# Fitting a helical minibinder to a DUF1376 protein

The site on this DUF1376 domain-containing protein from Bartonella posed a problem of mixed chemistry. Its mostly helical surface set aromatic and aliphatic side chains among acids and bases, so a binder had to cover greasy patches without stranding charges away from water.

Target sequence: METKLSRLRFFANILLLKIAHLPPLETNVYVRLHLKMLRTGGAILNNSHVLAFESNCSVEEFKEALELLTDTGYIIVLEDGSLWDPEVAKELNSIEEDLDCFNEDLDNLTLHEDMEGKDYVK

Starting binder, 71 residues: SPFSREVFAALKNIIDAIADKFDRIPESGDVDVDESMDKITDEVQELIDIARKDPKAFLKNAEKLKKEFLQ

Backbone model:
């Protein structure tokens, strides 16, 4: 059951690599939006005043950062105007896979041990 | 030395593709997660060095570079 920690470390590493060269304002805003989407489990409404407050920056600074983030594809604006990060979807889906793996382990303990169907990356 | 928005967009696109190539690694018992993260980090650092050295050439060759890193 070490896969949860490995997936957490993997996603953290990818996030660090993607933000490594972003300017400080854009880094701050991106990380806060990313974490908020993870916490809520979905896209978030673009309320500049609320999001700027949560990002510890001015509304003008937030809008400036968001413009770069959307122009570069770090943040996607959905049809309803909500803000989204497709990377969050991958992280949330990984959590669901861990849950499914745990349930399968419980079922195998009650029925039989099963080592078949392991995925290998070469 | 800040990258242009176009360079950031291309970097992000390729980094996402590299991450997708390795996103199943945490589930495998046959692969050392630390070694895999080091390889991804090295590949991304090489990509960034290419972009920093000649941003125009990087943009021109972005799709070719993407394919090379995914092999």
């Amino acid at each position: 059951m070490e896969t949860k920690l490995s997936r957490l470390r993997f996603f953290a590493n990818i996030l660090l690599l993607k933000i490594a060269h972003l300017p400080p304002l854009e880094t701050n805003v991106y990380v806060r939006l990313h974490l908020k989407m993870l916490r809520t489990g979905g896209a978030i409404l673009n309320n500049s005043h609320v999001l700027a407050f949560e990002s510890n920056c001015s509304v003008e600074e937030f809008k400036e950062a968001l413009e770069l983030l959307t122009d570069t594809g770090y943040i996607i604006v959905l049809e309803d105007g909500s803000l989204w990060d497709p990377e969050v979807a991958k992280e949330l889906n990984s959590i669901e896979e861990d849950l499914d793996c745990f349930n399968e382990d419980l079922d195998n303990l009650t029925l039989h041990e099963d080592m078949e169907g392991k995925d290998y990356v070469k | 030395s800040p990258f242009s928005r176009e360079v950031f967009a291309a970097l992000k696109n390729i980094i996402d593709a590299i991450a997708d190539k390795f996103d199943r690694i945490p589930e495998s018992g046959d692969v050392d997660v630390d070694e895999s993260m080091d390889k991804i980090t090295d590949e991304v650092q090489e990509l960034i060095d290419i972009a920093r050295k000649d941003p125009k050439a990087f943009l021109k060759n972005a799709e070719k570079l993407k394919k090379e890193f995914l092999q």

All structures and binding outcomes described here were computed, not measured.

The binder's first helix ran from target T72 past I14 to F10, while its second lay along target R9, N13, L17 and H21. Each round made one change to the current lead, the best binder up to that point, and only improvements were carried forward.

## Round 1: position 22

F to Y at position 22 seemed, by prediction, to bind more strongly than the starting design, and this variant became the current lead. Both rings rested on target F10, and the hydroxyl gained no target partner. Neighbouring binder D23, however, formed a salt bridge with target R7, so the benefit may have been indirect.

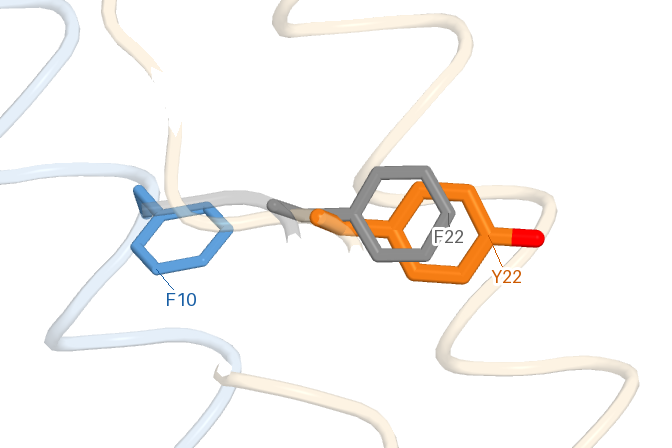
F to Y at position 22 beside target F10, with the old side chain gray, the new one orange and target residues blue. Here and below, any dashes link polar atoms that lie close in one sampled model; the text goes by what most predictions agree on, which may be fewer bonds.

## Round 2: position 24

There was reason to expect that R to E at position 24 weakened binding. Neither side chain touched the target consistently, so the contacts left the cost of this charge reversal unexplained.

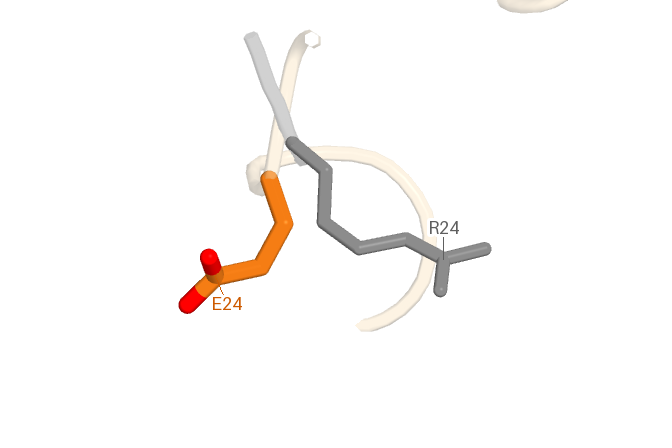
R to E at position 24, with no target residue near enough to draw.

## Round 3: position 40

Against the current lead, I to E at position 40 lost heavily on predicted binding. Isoleucine had nestled against target F10, I14 and L17. Glutamate kept only I14 and hydrogen-bonded to target N13, while binder D23 lost its contacts with target R7 and F10. New hydrogen bonding probably could not repay the cost of putting a carboxylate among hydrophobic groups.

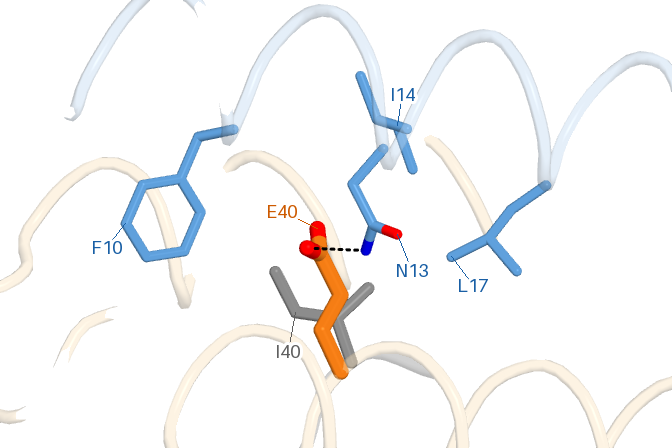
I to E at position 40, with target F10, N13, I14 and L17.

## Round 4: position 23

With D to L at position 23, the complex was predicted to form far less readily. Leucine kept contact with target F10 and reached F11, but the salt bridge to target R7 vanished and the binder shifted. A nonpolar group here may have favored a poorer overall placement.

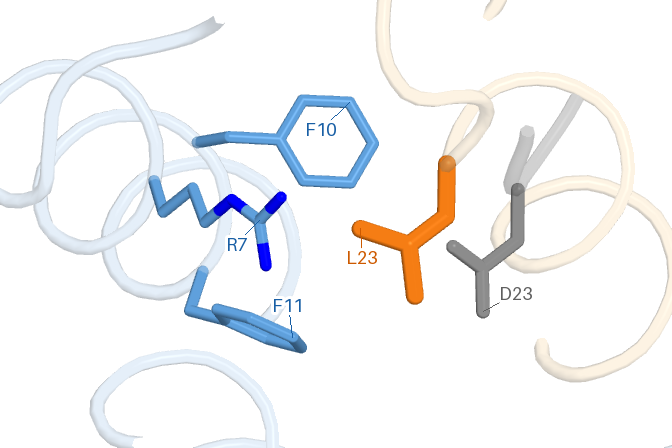
D to L at position 23, with target R7, F10 and F11.

## Round 5: position 52

R to T at position 52 was predicted to leave binding about unchanged. Arginine had hydrogen-bonded to target H21, whereas the shorter threonine made no lasting contact. That bond apparently contributed little.

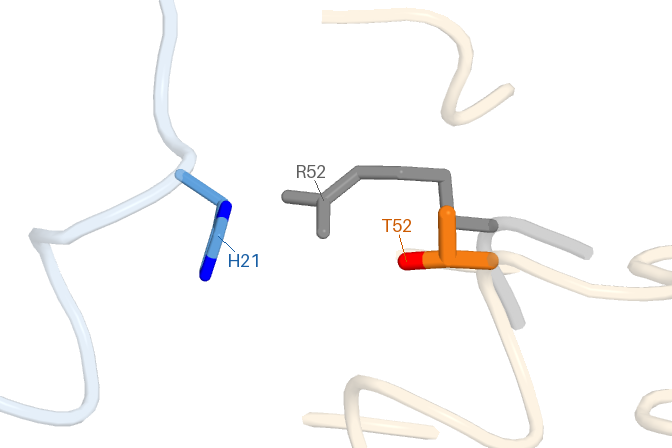
R to T at position 52, with target H21.

## Round 6: position 8

The variant with F to Y at position 8 seemed, as modelled, to bind about as strongly as the current lead. The ring still lay against target H21, L22, P23 and T72, and tyrosine added a hydrogen bond to the H21 backbone. That bond may merely have replaced one to water.

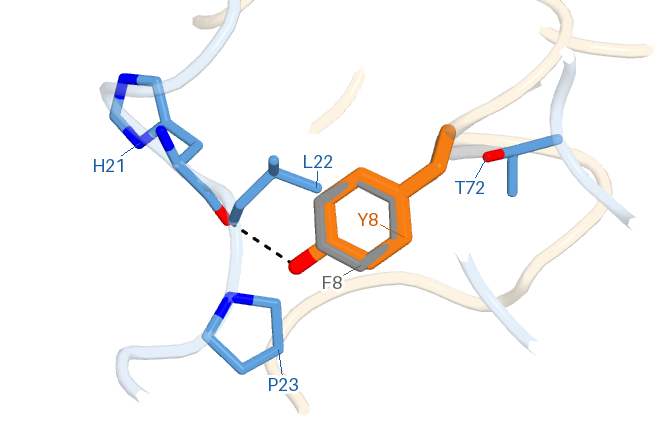
F to Y at position 8, with target H21, L22, P23 and T72.

## Round 7: position 30

D to V at position 30 was expected to make binding neither stronger nor weaker. This loop position had no stable target contact with either residue, which probably explained its indifference to losing a charge.

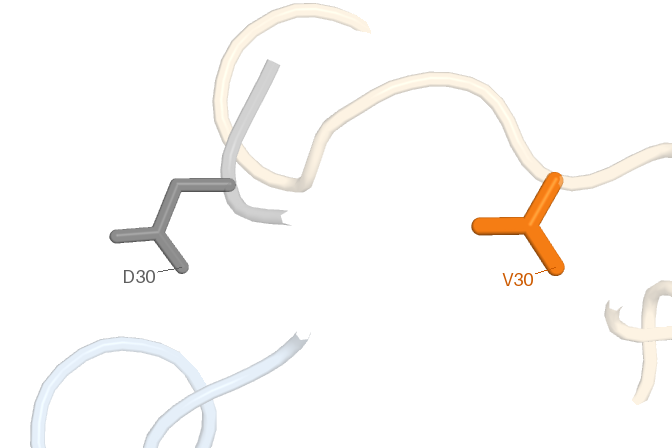
D to V at position 30, with the old binder overlaid on the new pose and no target residue near enough to draw.

## Round 8: position 3

Against the current lead, F to S at position 3 lost on predicted binding. Phenylalanine had reached from a loop to target H21, a contact serine did not keep. Binder F8 and L11 gained contacts with target L68 and H21 respectively, but binder D23 lost its bridge to target R7. The ring probably helped seat this end of the binder.

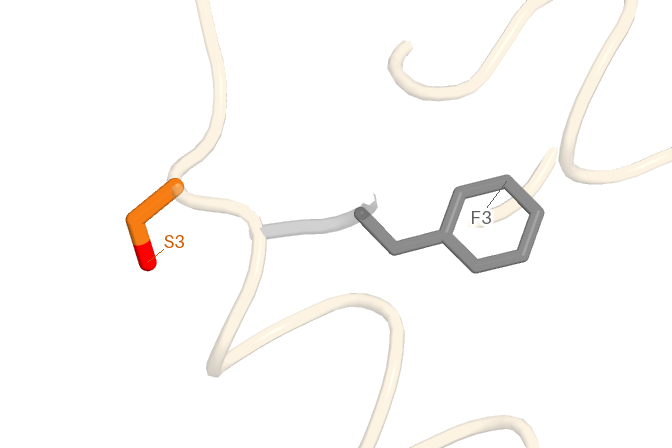
F to S at position 3, with the old binder overlaid on the new pose and no target residue near enough to draw.

## Round 9: position 30

After D to G at position 30, the complex was expected to form about as readily. Glycine, like aspartate and valine, found no steady partner on the target, and the loop appeared to tolerate its flexibility.

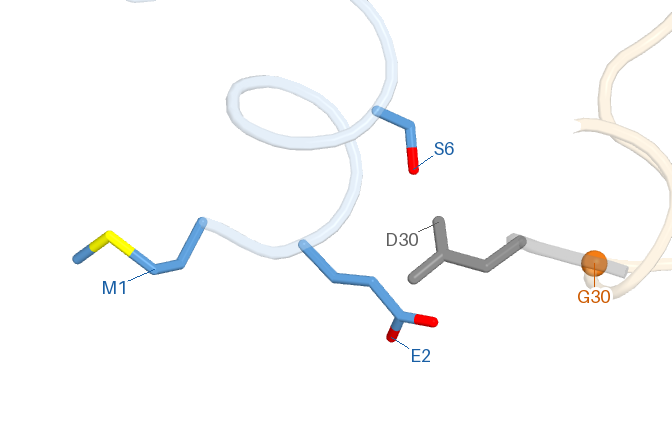
D to G at position 30, with target M1, E2 and S6.

## Round 10: position 41

T to Y at position 41 was computed to weaken binding. Both residues met target L17 from the second helix, but binder M37, one turn away, lost contact with target R9. The bulky ring may have disturbed nearby packing without finding a new partner.

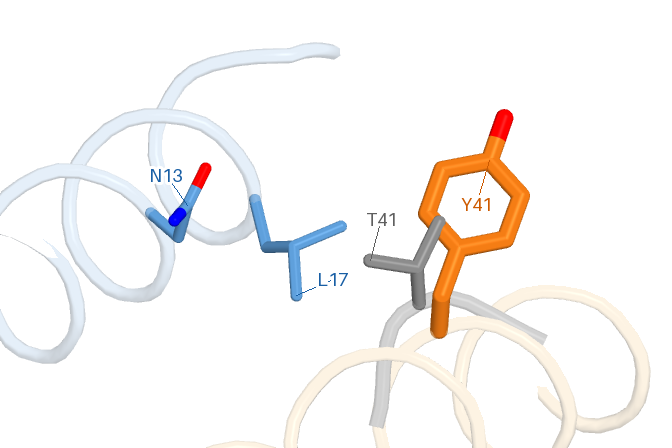
T to Y at position 41, with target N13 and L17.

## Round 11: position 52

R to Y at position 52 seemed to match the current lead in predicted affinity. The hydrogen bond to target H21 disappeared again with nothing in its place, reinforcing the inference that it was dispensable.

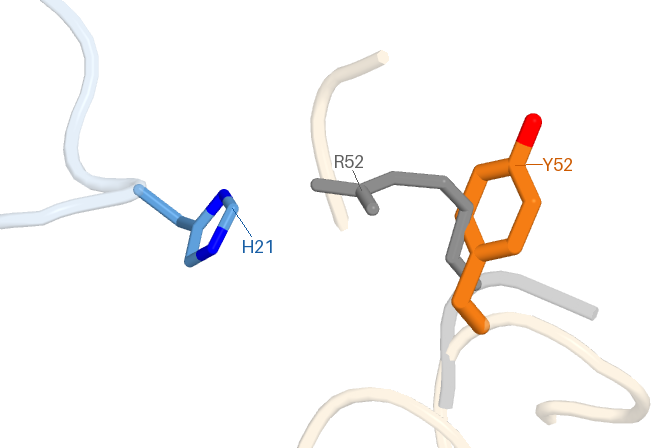
R to Y at position 52, with target H21.

## Round 12: position 26

There was reason to expect stronger binding from P to L at position 26, which joined Y22 in the current lead. Proline had made no persistent target contact. Leucine settled against target F10, as did binder V33, although binder T41 left target L17 and binder E27 came near the like charge of target E97. Fuller burial of F10 plausibly outweighed these costs, and leucine also generally suits a helix better than proline.

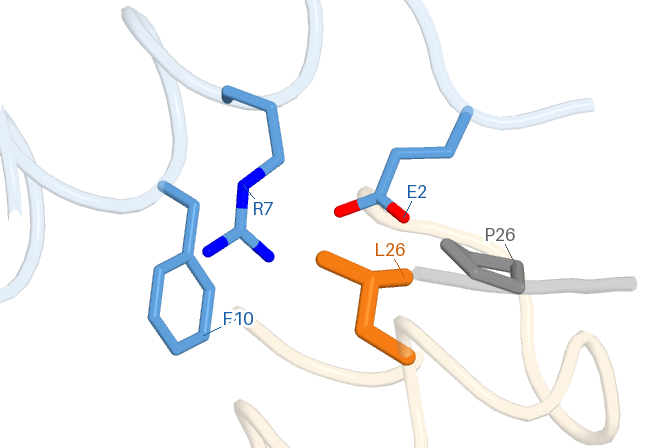
P to L at position 26, with target E2, R7 and F10.

## Round 13: position 8

Against the current lead, F to I at position 8 won on predicted binding and was carried forward. Isoleucine kept target L22 and T72 but released H21 and P23. Elsewhere, binder L11 met target H21 and binder T41 regained target L17, while binder I15 and I48 lost target K18 and H21 respectively. The smaller side chain may have let the helices settle more favorably.

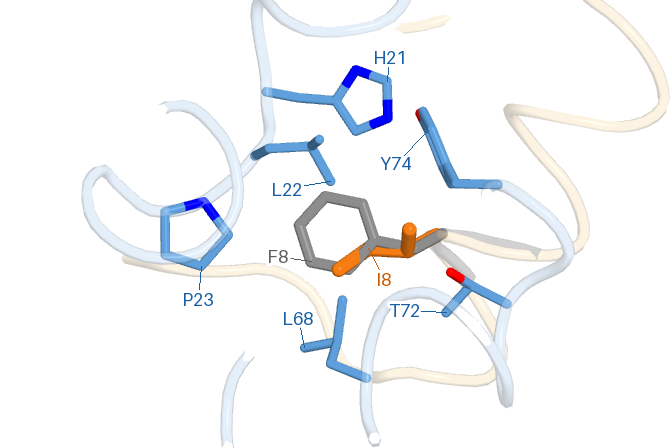
F to I at position 8, with target H21, L22, P23, L68, T72 and Y74.

## Round 14: position 26

With L to Y at position 26, the complex was predicted to form less readily. In the current lead, leucine touched target E2 and F10; tyrosine leaned on target R7 instead. Like the comparison with proline, this suggested that covering F10 was what made leucine useful.

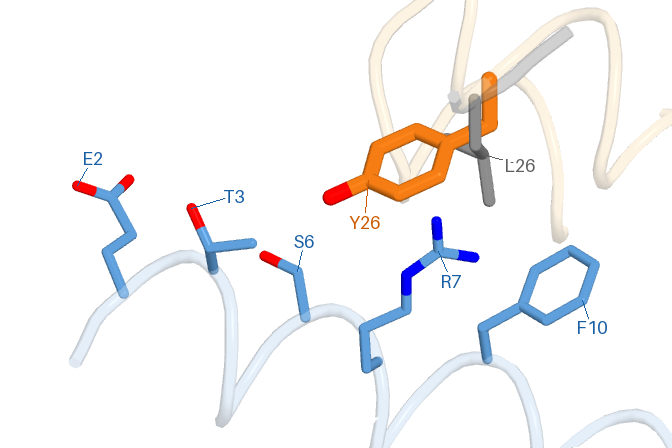
L to Y at position 26, with target E2, T3, S6, R7 and F10.

## Round 15: position 19

A to W at position 19 was predicted to weaken binding greatly. Alanine had sat against target I14, and tryptophan also reached target F10, F11, E87 and K90. However, binder Y22 and D23 both lost target F10, and binder D16 lost its salt bridge to target K18. The large indole probably crowded out its neighbours on the first helix.

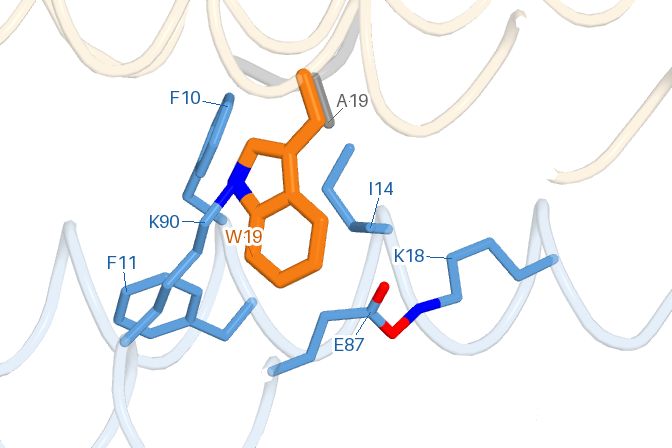
A to W at position 19, with target F10, F11, I14, K18, E87 and K90.

## Round 16: position 44

The variant with V to Y at position 44 appeared, as modelled, to bind about as well as the current lead. Tyrosine kept target L17, reached A20, and hydrogen-bonded to H21 and the L17 backbone. Binder I48 regained target H21, but binder T41 lost target L17, so gains and costs may have cancelled.

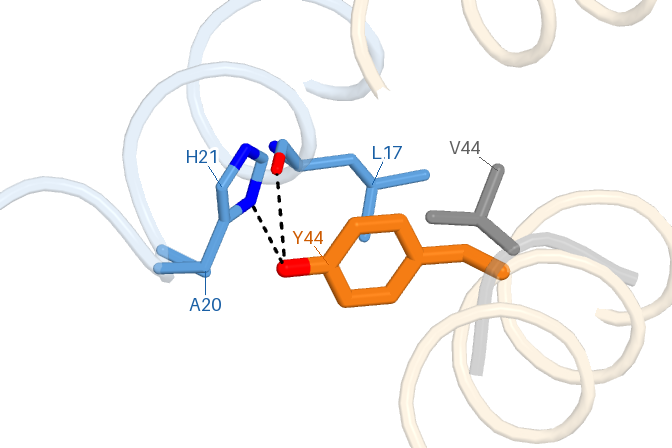
V to Y at position 44, with target L17, A20 and H21.

## Round 17: position 27

There was reason to expect much weaker binding from E to R at position 27. Glutamate had lain near the acidic target E97. Arginine turned that encounter into a salt bridge, but it approached the positive target R7, and the binder moved. Repulsion from R7 and the altered placement may have outweighed the new pairing.

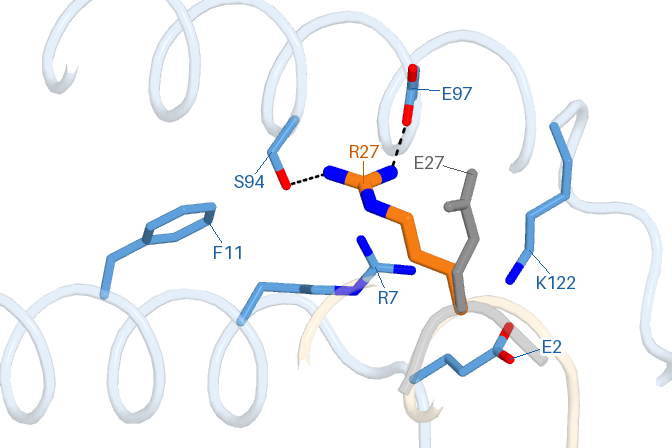
E to R at position 27, with target residues including R7 and E97.

## Round 18: position 23

Against the current lead, D to R at position 23 roughly tied on predicted binding. Arginine lost the bridge to target R7 and lay against target F10 and F11, just as leucine had. Losing that bridge therefore seemed insufficient to explain leucine's result. Arginine's charged tip, able to stay hydrated, may have made the difference.

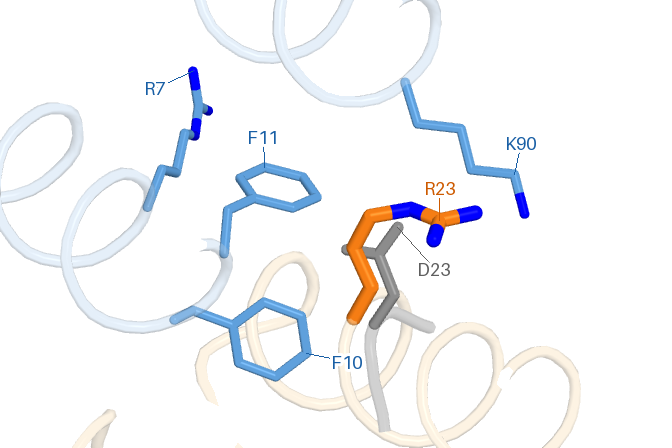
D to R at position 23, with target R7, F10, F11 and K90.

## Round 19: position 23

D to V at position 23 was computed to weaken binding sharply. Valine kept target F10 but lost the R7 bridge, the binder shifted, and the distant binder R5 lost its salt bridge to target E67. Both nonpolar replacements had now displaced the binder, suggesting that this position needed a hydrophilic group.

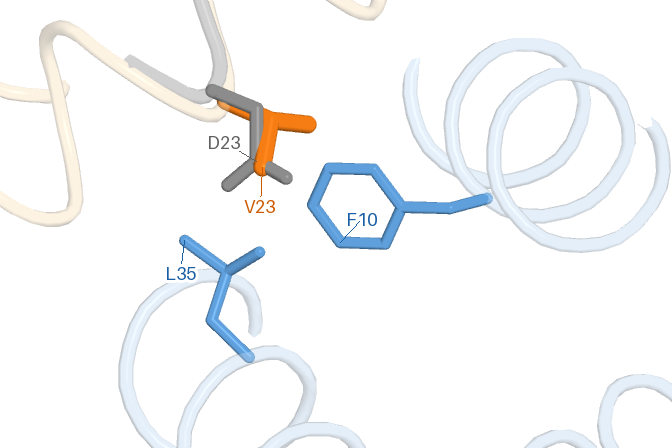
D to V at position 23, with target F10 and L35 and the old binder overlaid on the new pose.

## The resulting design and its lessons

The best design combined F to Y at position 22, P to L at position 26 and F to I at position 8. It was predicted to bind far better than the start, with a confidently modelled interface.

Final sequence: SPFSREVIAALKNIIDAIADKYDRILESGDVDVDESMDKITDEVQELIDIARKDPKAFLKNAEKLKKEFLQ

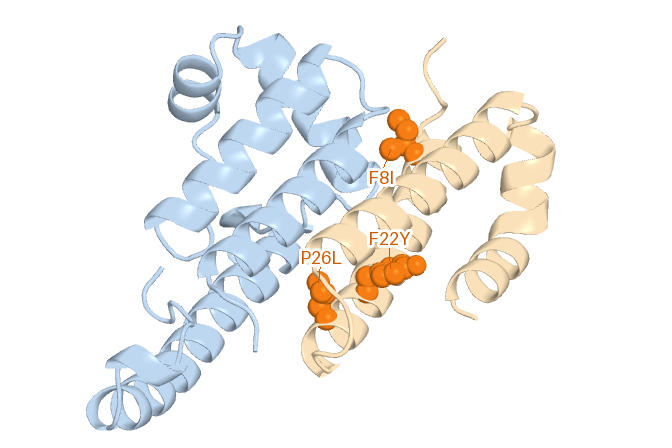
The whole final complex, with the target pale blue, the binder pale orange and the side chains that differ from the start as orange spheres.

The predictions favored close hydrophobic coverage of target F10, I14 and L17. On the binder, that meant tyrosine at 22, leucine at 26, a nonpolar isoleucine at 40, and small residues at 19 and 41. At the other end, they favored isoleucine at 8 against target L22 and T72, and a ring at 3 against target H21.

Around this core, they favored a charged residue of either sign at binder position 23, arginine over glutamate at 24, and glutamate over arginine at 27. Binder R5, D16, D20 and D34 formed salt bridges with target E67/D71, K18, K90 and R9 respectively, though no round changed them. Binder positions 30, 44 and 52 tolerated the replacements tried.

The predictions argued against a carboxylate at binder position 40, aliphatic residues at 23, serine at 3, and large rings at 19, 26 or 41. Added contacts alone did not ensure better predicted binding, especially when they came at the expense of neighbouring ones.